# Designing a minibinder against a viral superoxide dismutase

The target is the superoxide dismutase of Organic Lake phycodnavirus 1, or possibly one domain of it. The site is a patch of beta strands and their neighboring loops, and the binder is a helical protein of 92 residues.

Target sequence: MSSAIAVFGEKRIKGVVRFTEKNDGKIRINVKLFGLKKNGEHGFHIHEYGDMSDKCESMCLHFNPYNKKHGCPGKKQRHVGDLGNIITDENGNANYEFEDDVIKLHGKNNIIGRGLIIHRDRDDCGEGDNEQSKITGNAGKRIACAVIGYAKPE

Starting binder sequence: DEDEDEEYRESLYNFMQALIEDDDLRDILYVLQSFDDDELDDFFETILENMEKMSEEQRRRLARKLREIFRYSPRLRRRFLRARRRFRRRRR

Every structure and outcome here comes from computational prediction of the complex and its interface, and none is measured. Each trial introduces mutations into the best binder so far, called the parent sequence, and is compared with it.

## Trial 1: N14->Y

N14->Y puts a large aromatic ring in place of a small amide in the binder's first helix. The starting design cannot be placed reliably on the target, so no contacts can be assigned to N14.

The binder bearing N14->Y is predicted to engage the target more tightly than the parent does. Y14 rests against the target's K38 and N91. Its broad ring may supply enough contact surface to settle the binder in one position. This variant becomes the parent sequence.

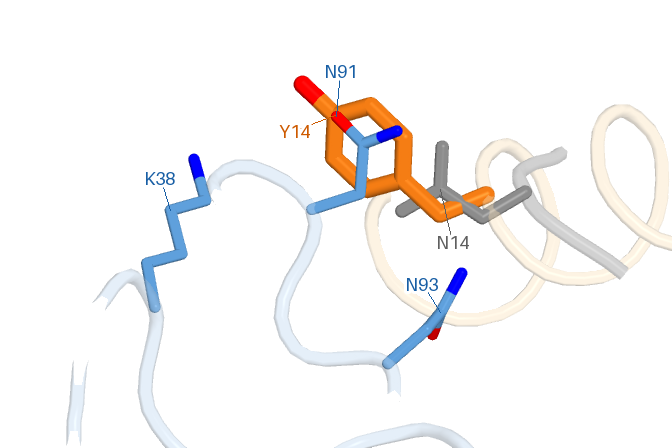
N14->Y near target K38, N91 and N93, with the old side chain in gray, the new one in orange and target residues in blue. Dashes in these pictures mark polar contacts in a single prediction; the text goes by what most predictions agree on, which may be fewer bonds.

## Trial 2: V31->L

V31->L lengthens a hydrophobic side chain in the second helix, where valine sits against the target's K14 and G15.

The V31->L variant is predicted to bind less strongly, and its placement on the target becomes uncertain. Target G15 has no side chain, so the binder's helix may lie close to the strand here, with too little room for leucine. V31 stays.

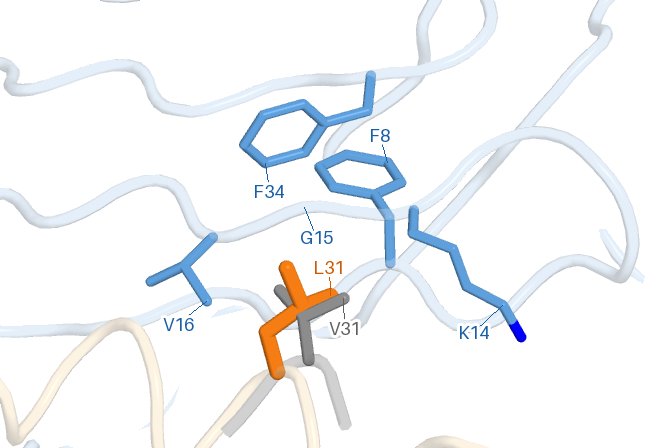
V31->L with target F8, K14, G15, V16 and F34.

## Trial 3: Y30->E

Y30->E swaps a ring for an acid in the second helix. In the parent, Y30 leans on the target's I5.

Predicted binding by the Y30->E variant resembles that of the parent. E30 forms a salt bridge with target K152, and the I5 contact disappears. An ion pair seems to compensate for the lost hydrophobic contact without adding more. The parent keeps Y30.

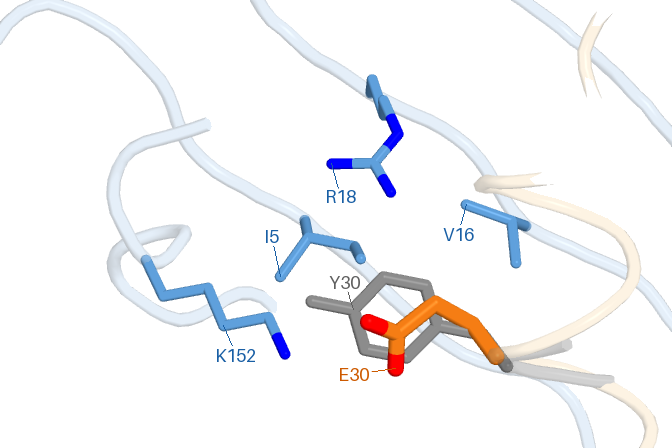
Y30->E with target I5, V16, R18 and K152.

## Trial 4: S34->Y

S34->Y adds bulk one turn farther along the second helix, where serine only grazes the target's F8, G9 and K14.

The S34->Y form of the binder is expected to grip the target just as tightly. The ring reaches target V7 but gives up serine's light contacts, so extra size alone appears to buy little. The mutation is not kept.

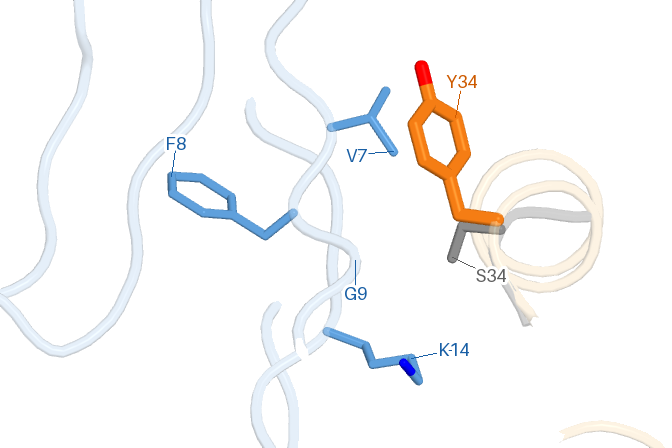
S34->Y with target V7, F8, G9 and K14.

## Trial 5: D27->E

D27->E keeps the negative charge and adds a methylene group. D27, in the second helix, forms salt bridges with the target's R18 and K32 and also lies against the K32 side chain.

The binder bearing D27->E is predicted to engage the target less tightly than the parent does, and it no longer adopts a dependable position. Since the charge is unchanged, geometry is the likely cause: the shorter aspartate may hold its carboxylate at a better distance from those basic residues. D27 stays.

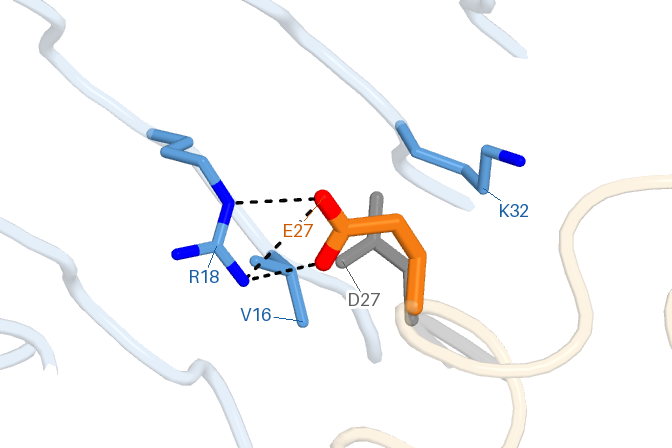
D27->E with target V16, R18 and K32.

## Trial 6: S11->A

S11->A removes a hydroxyl from the first helix, at a position in glancing contact with the target's R12 and G35.

The S11->A variant is predicted to bind more strongly. Alanine brushes the same residues just as lightly, so the contacts do not explain the gain. Alanine favors helices more than serine does and is cheaper to shield from water, and either property could help. A11 joins the parent sequence.

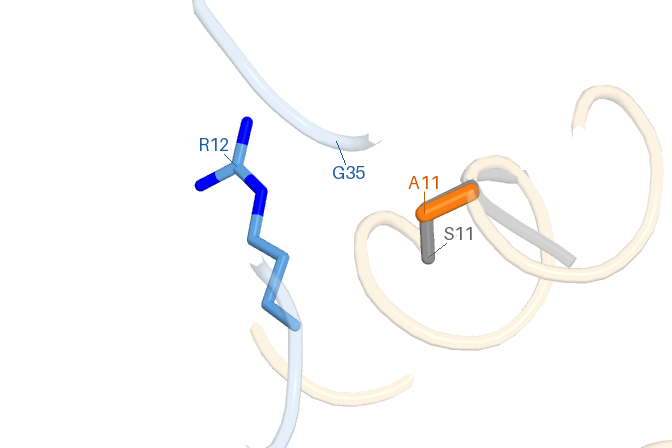
S11->A with target R12 and G35.

## Trial 7: Y14->G

Y14->G removes the whole side chain at binder position 14. In the current parent, the tyrosine rests on the target's N91.

Predicted binding by the Y14->G variant surpasses that of the parent. G14 makes a backbone hydrogen bond to target N93. Elsewhere, binder Q17 now meets target N91, and binder I28 meets target F34.

Tyrosine improved on asparagine, yet glycine improves on tyrosine, so no simple size rule applies. The ring may have offered a foothold while also holding the helix away, whereas glycine may let the backbone and its neighbors approach. G14 is carried forward.

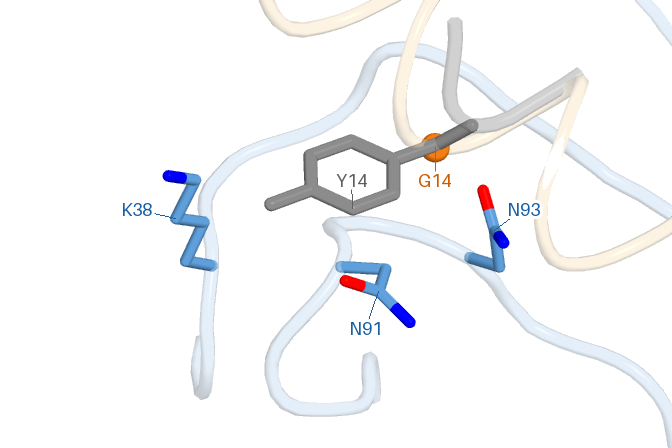
Y14->G with target K38, N91 and N93.

## Trial 8: R26->L

R26->L replaces a positive charge with a hydrophobic group in the second helix. R26 forms a salt bridge with the target's E154 but also sits near the like-charged target R18.

The R26->L form is expected to grip the target less tightly. L26 only skims R18, the salt bridge is gone, and binder I28 loses touch with target F34. In this parent, those losses apparently outweigh any relief from charge repulsion. R26 stays.

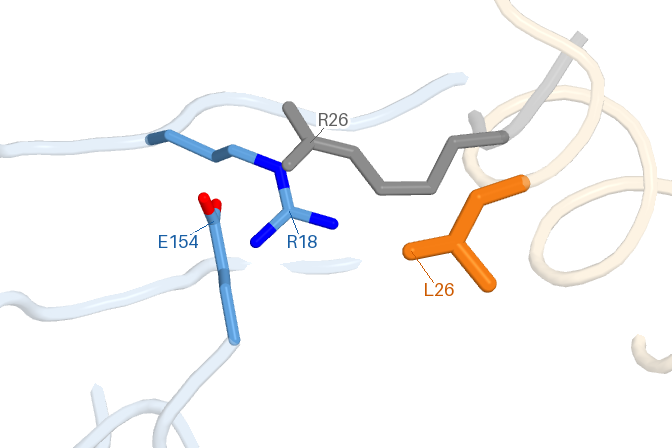
R26->L with target R18 and E154.

## Trial 9: R26->K

R26->K changes the same arginine, paired with target E154 and close to target R18, to another long basic residue.

The binder bearing R26->K is predicted to engage the target as tightly as the parent does. Lysine keeps the salt bridge, lies against E154 and remains near R18. It seems to reproduce both the attraction and the repulsion, and the parent is unchanged.

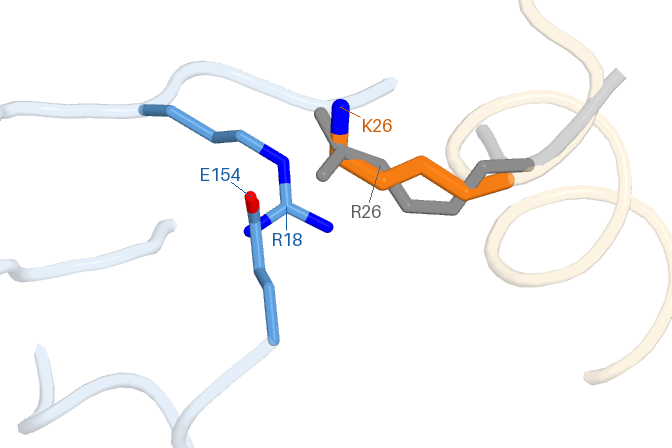
R26->K with target R18 and E154.

## Trial 10: Y30->E and S34->I

Y30->E and S34->I alter successive turns of the second helix. Y30 now covers the target's I5, V7 and V16, while S34 makes only faint contact with target K14.

The double variant is predicted to bind more strongly. E30 lies against target V16 and forms a salt bridge with R18, and I34 nestles against target V7, K14 and G15. Binder D22 gains a hydrogen bond to target N95, binder D22 and D24 lose their salt bridges to target K32, and binder R26 no longer crowds target R18.

Isoleucine plausibly covers the strand surface while glutamate answers the nearby positive charge. Y30->E alone made no clear difference, but that was in an earlier parent, so the credit belongs to the pair. Both mutations are carried forward.

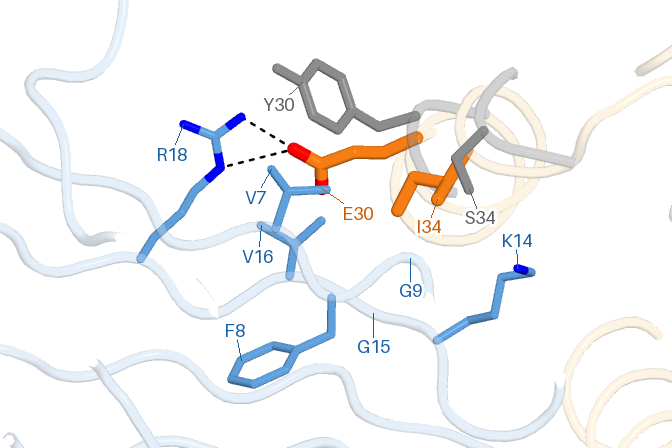
Y30->E and S34->I with target V7, K14, G15, V16 and R18.

## Trial 11: I34->F

I34->F exchanges a branched hydrophobic side chain for an aromatic one. I34 contacts the target's V7, K14 and G15.

Predicted binding by the I34->F variant trails that of the parent. The ring retains only V7, just as tyrosine reached only V7 in trial 4. Binder V31 picks up target K14, but binder D22 loses its bond to target N95, and binder R26 is again close to target R18. A compact, branched shape probably fits this surface better than a ring. I34 stays.

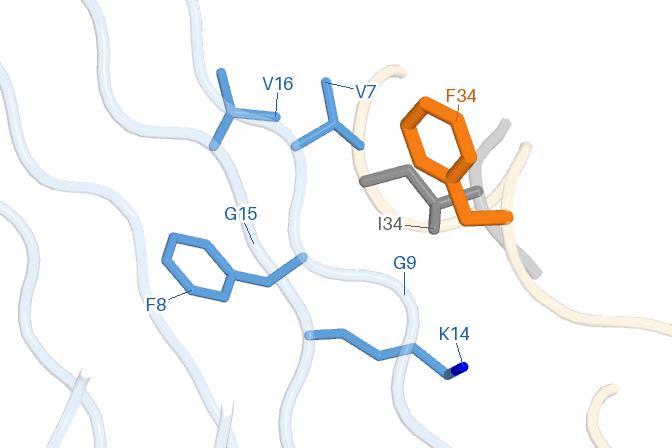
I34->F with target V7, K14, G15 and V16.

## Trial 12: E30->W

E30->W installs the largest aromatic side chain where glutamate touches the target's V16 and pairs with its R18.

The E30->W form is expected to grip the target less tightly. W30 reaches target I5 instead. Binder E10 and D22 gain salt bridges to target K38 and K32, respectively, but the D22 bond to target N95 and the I34 contact with target G15 are lost. Tyrosine matched glutamate when position 34 was serine, so the trouble may be fitting a still larger ring beside I34 while giving up the R18 pairing. E30 stays.

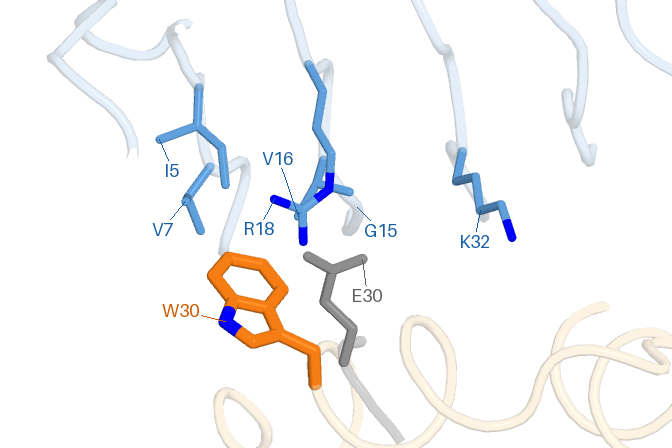
E30->W with target I5, V7, G15, V16, R18 and K32.

## Trial 13: R26->Y

R26->Y places an uncharged ring at binder position 26. In this comparison, the parent's arginine has no persistent partner on the target.

The binder bearing R26->Y is predicted to engage the target as tightly as the parent does. Tyrosine finds no lasting partner either, and binder I34 loses contact with target K14. Unlike in trial 8, there is no firm salt bridge to break, which may explain the tolerance. R26 is retained.

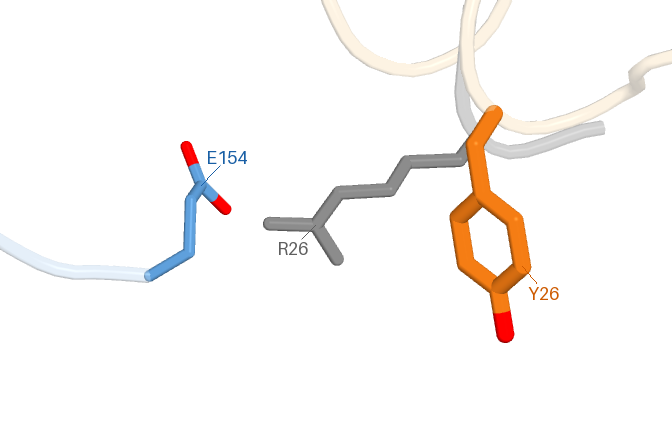
R26->Y with target E154.

## Trial 14: Q17->M and D23->L

Q17->M and D23->L both replace polar side chains with hydrophobic ones. Q17, in the first helix, rests on the target's N91. D23, in the loop between the first two helices, makes no consistent target contact.

The double variant is predicted to bind far more strongly. M17 keeps the contact with N91, and L23 settles against target F34. Leucine can shield that aromatic ring from water, a job for which a charged aspartate is poorly suited, and flexible methionine may fit more snugly against N91. Neither mutation is tested alone, so their shares of the large gain are unknown. Both enter the parent sequence.

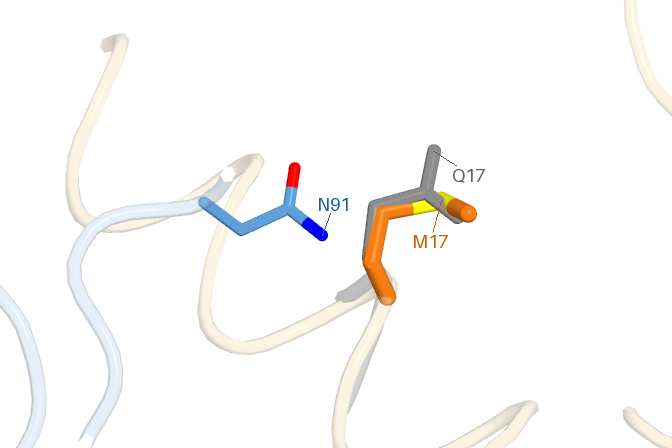
Q17->M with target N91.

## Trial 15: R26->K and F43->L

R26->K and F43->L affect the second and third helices. In this parent, R26 forms a salt bridge with the target's E154, while F43 has no regular contact with the target.

Predicted binding by the double variant resembles that of the parent. K26 preserves the salt bridge, as in trial 9, and L43 remains out of contact. The interface seems essentially undisturbed, and neither mutation is kept.

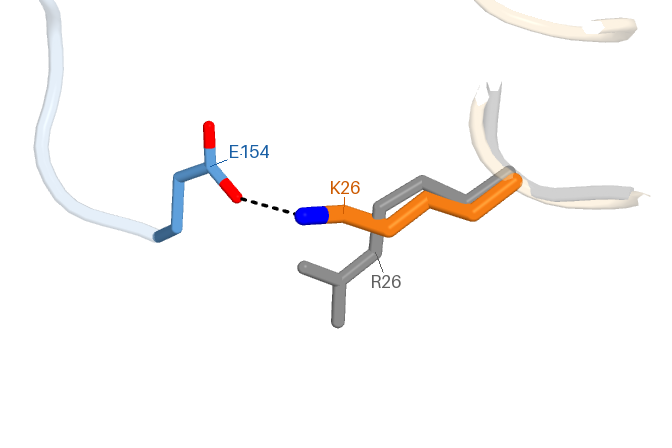
R26->K with target E154.

## Trial 16: L25->P and Q58->D

L25->P lies near the start of the second helix, and Q58->D lies in the fourth. Neither original residue holds a contact with the target.

This form of the binder is expected to grip the target less tightly. The new residues make no lasting contacts either, so the interface offers no direct explanation. Proline could distort the helix that carries D27, E30 and I34, and aspartate is a poorer helix former than glutamine, but their effects cannot be separated. Both are discarded.

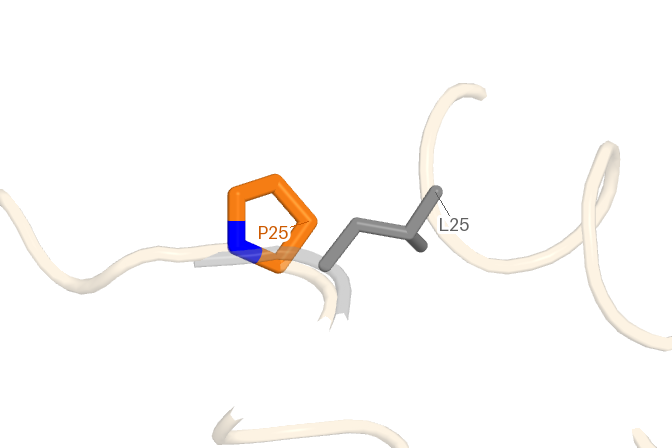
L25->P, with no target residue close enough to be drawn.

## Trial 17: A63->R

A63->R adds a long, positive side chain to the fourth helix, where alanine does not engage the target.

The binder bearing A63->R is predicted to engage the target as tightly as the parent does. Arginine also stays clear of the interface, so its charge presumably has little to act on. A63 stays.

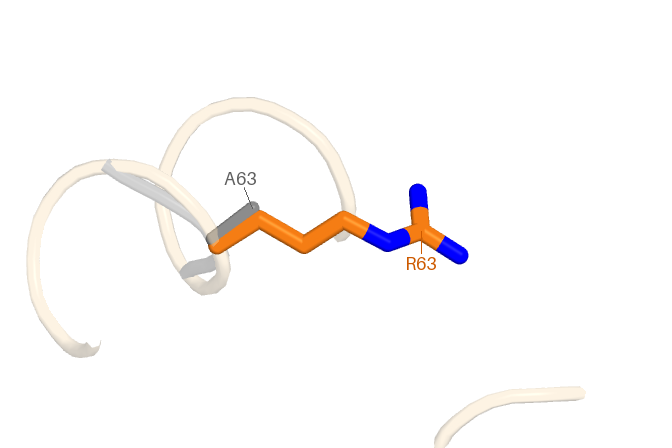
A63->R, with no target residue close enough to be drawn.

## Trial 18: D22->Q

D22->Q replaces an acid with a longer, neutral amide at the end of the first helix. D22 lies against the target's N95 and hydrogen bonds to it.

The D22->Q variant is expected to bind as strongly as the parent. Q22 keeps a hydrogen bond to N95 and adds one to target D89, though it no longer lies as snugly against N95. Hydrogen bonding seems to matter more here than charge. D22 is retained.

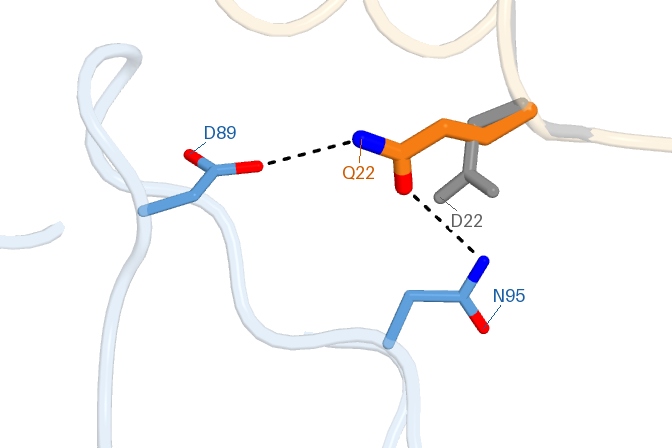
D22->Q with target D89 and N95.

## The best design

The best design is the one from trial 14, which differs from the start by S11->A, N14->G, Q17->M, D23->L, Y30->E and S34->I. It is predicted to bind far more strongly than the starting design, and its interface is modelled with confidence.

Final binder sequence: DEDEDEEYREALYGFMMALIEDLDLRDILEVLQIFDDDELDDFFETILENMEKMSEEQRRRLARKLREIFRYSPRLRRRFLRARRRFRRRRR

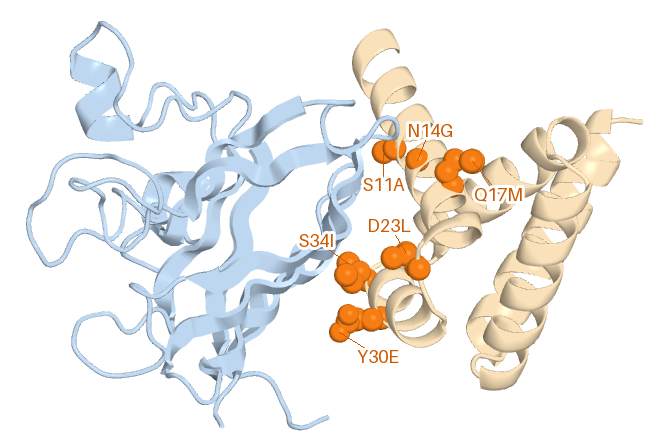
The final complex, with the target in pale blue, the binder in pale orange and side chains that differ from the start as orange spheres.

## What this target wants from a binder

The predictions favor a hydrophobic cluster around target F34, supplied by binder F15, A18, L23 and V31. In the second helix, they favor compact, branched side chains: valine at binder position 31, and isoleucine at 34 over target V7 and G15. Along the first helix, they favor alanine at 11 against target R12, glycine at 14 for a backbone bond to target N93, and methionine at 17 against target N91. Support for M17 and L23 comes only from their joint introduction.

Around this center, the modelled interface pairs opposite charges. Binder D27 meets target K32, and binder E30 meets target R18. Arginine or lysine at binder position 26 can meet target E154, although that pairing is not always present. Binder position 22 accepts aspartate or glutamine as a hydrogen-bonding partner for target N95. Other contacts, never tested by mutation, join binder E7 to target R12, binder Y8 to target K11, and binder F35 and E39 to target K14.

The predictions argue against lengthening binder V31 or D27, placing tryptophan at 30, replacing the isoleucine at 34 with an aromatic ring, and trading an engaged salt bridge at 26 for leucine. They also suggest caution with helix-weakening substitutions, even at positions that do not touch the target. Overall, they favor side chains sized to let the binder's first two helices lie close against the target.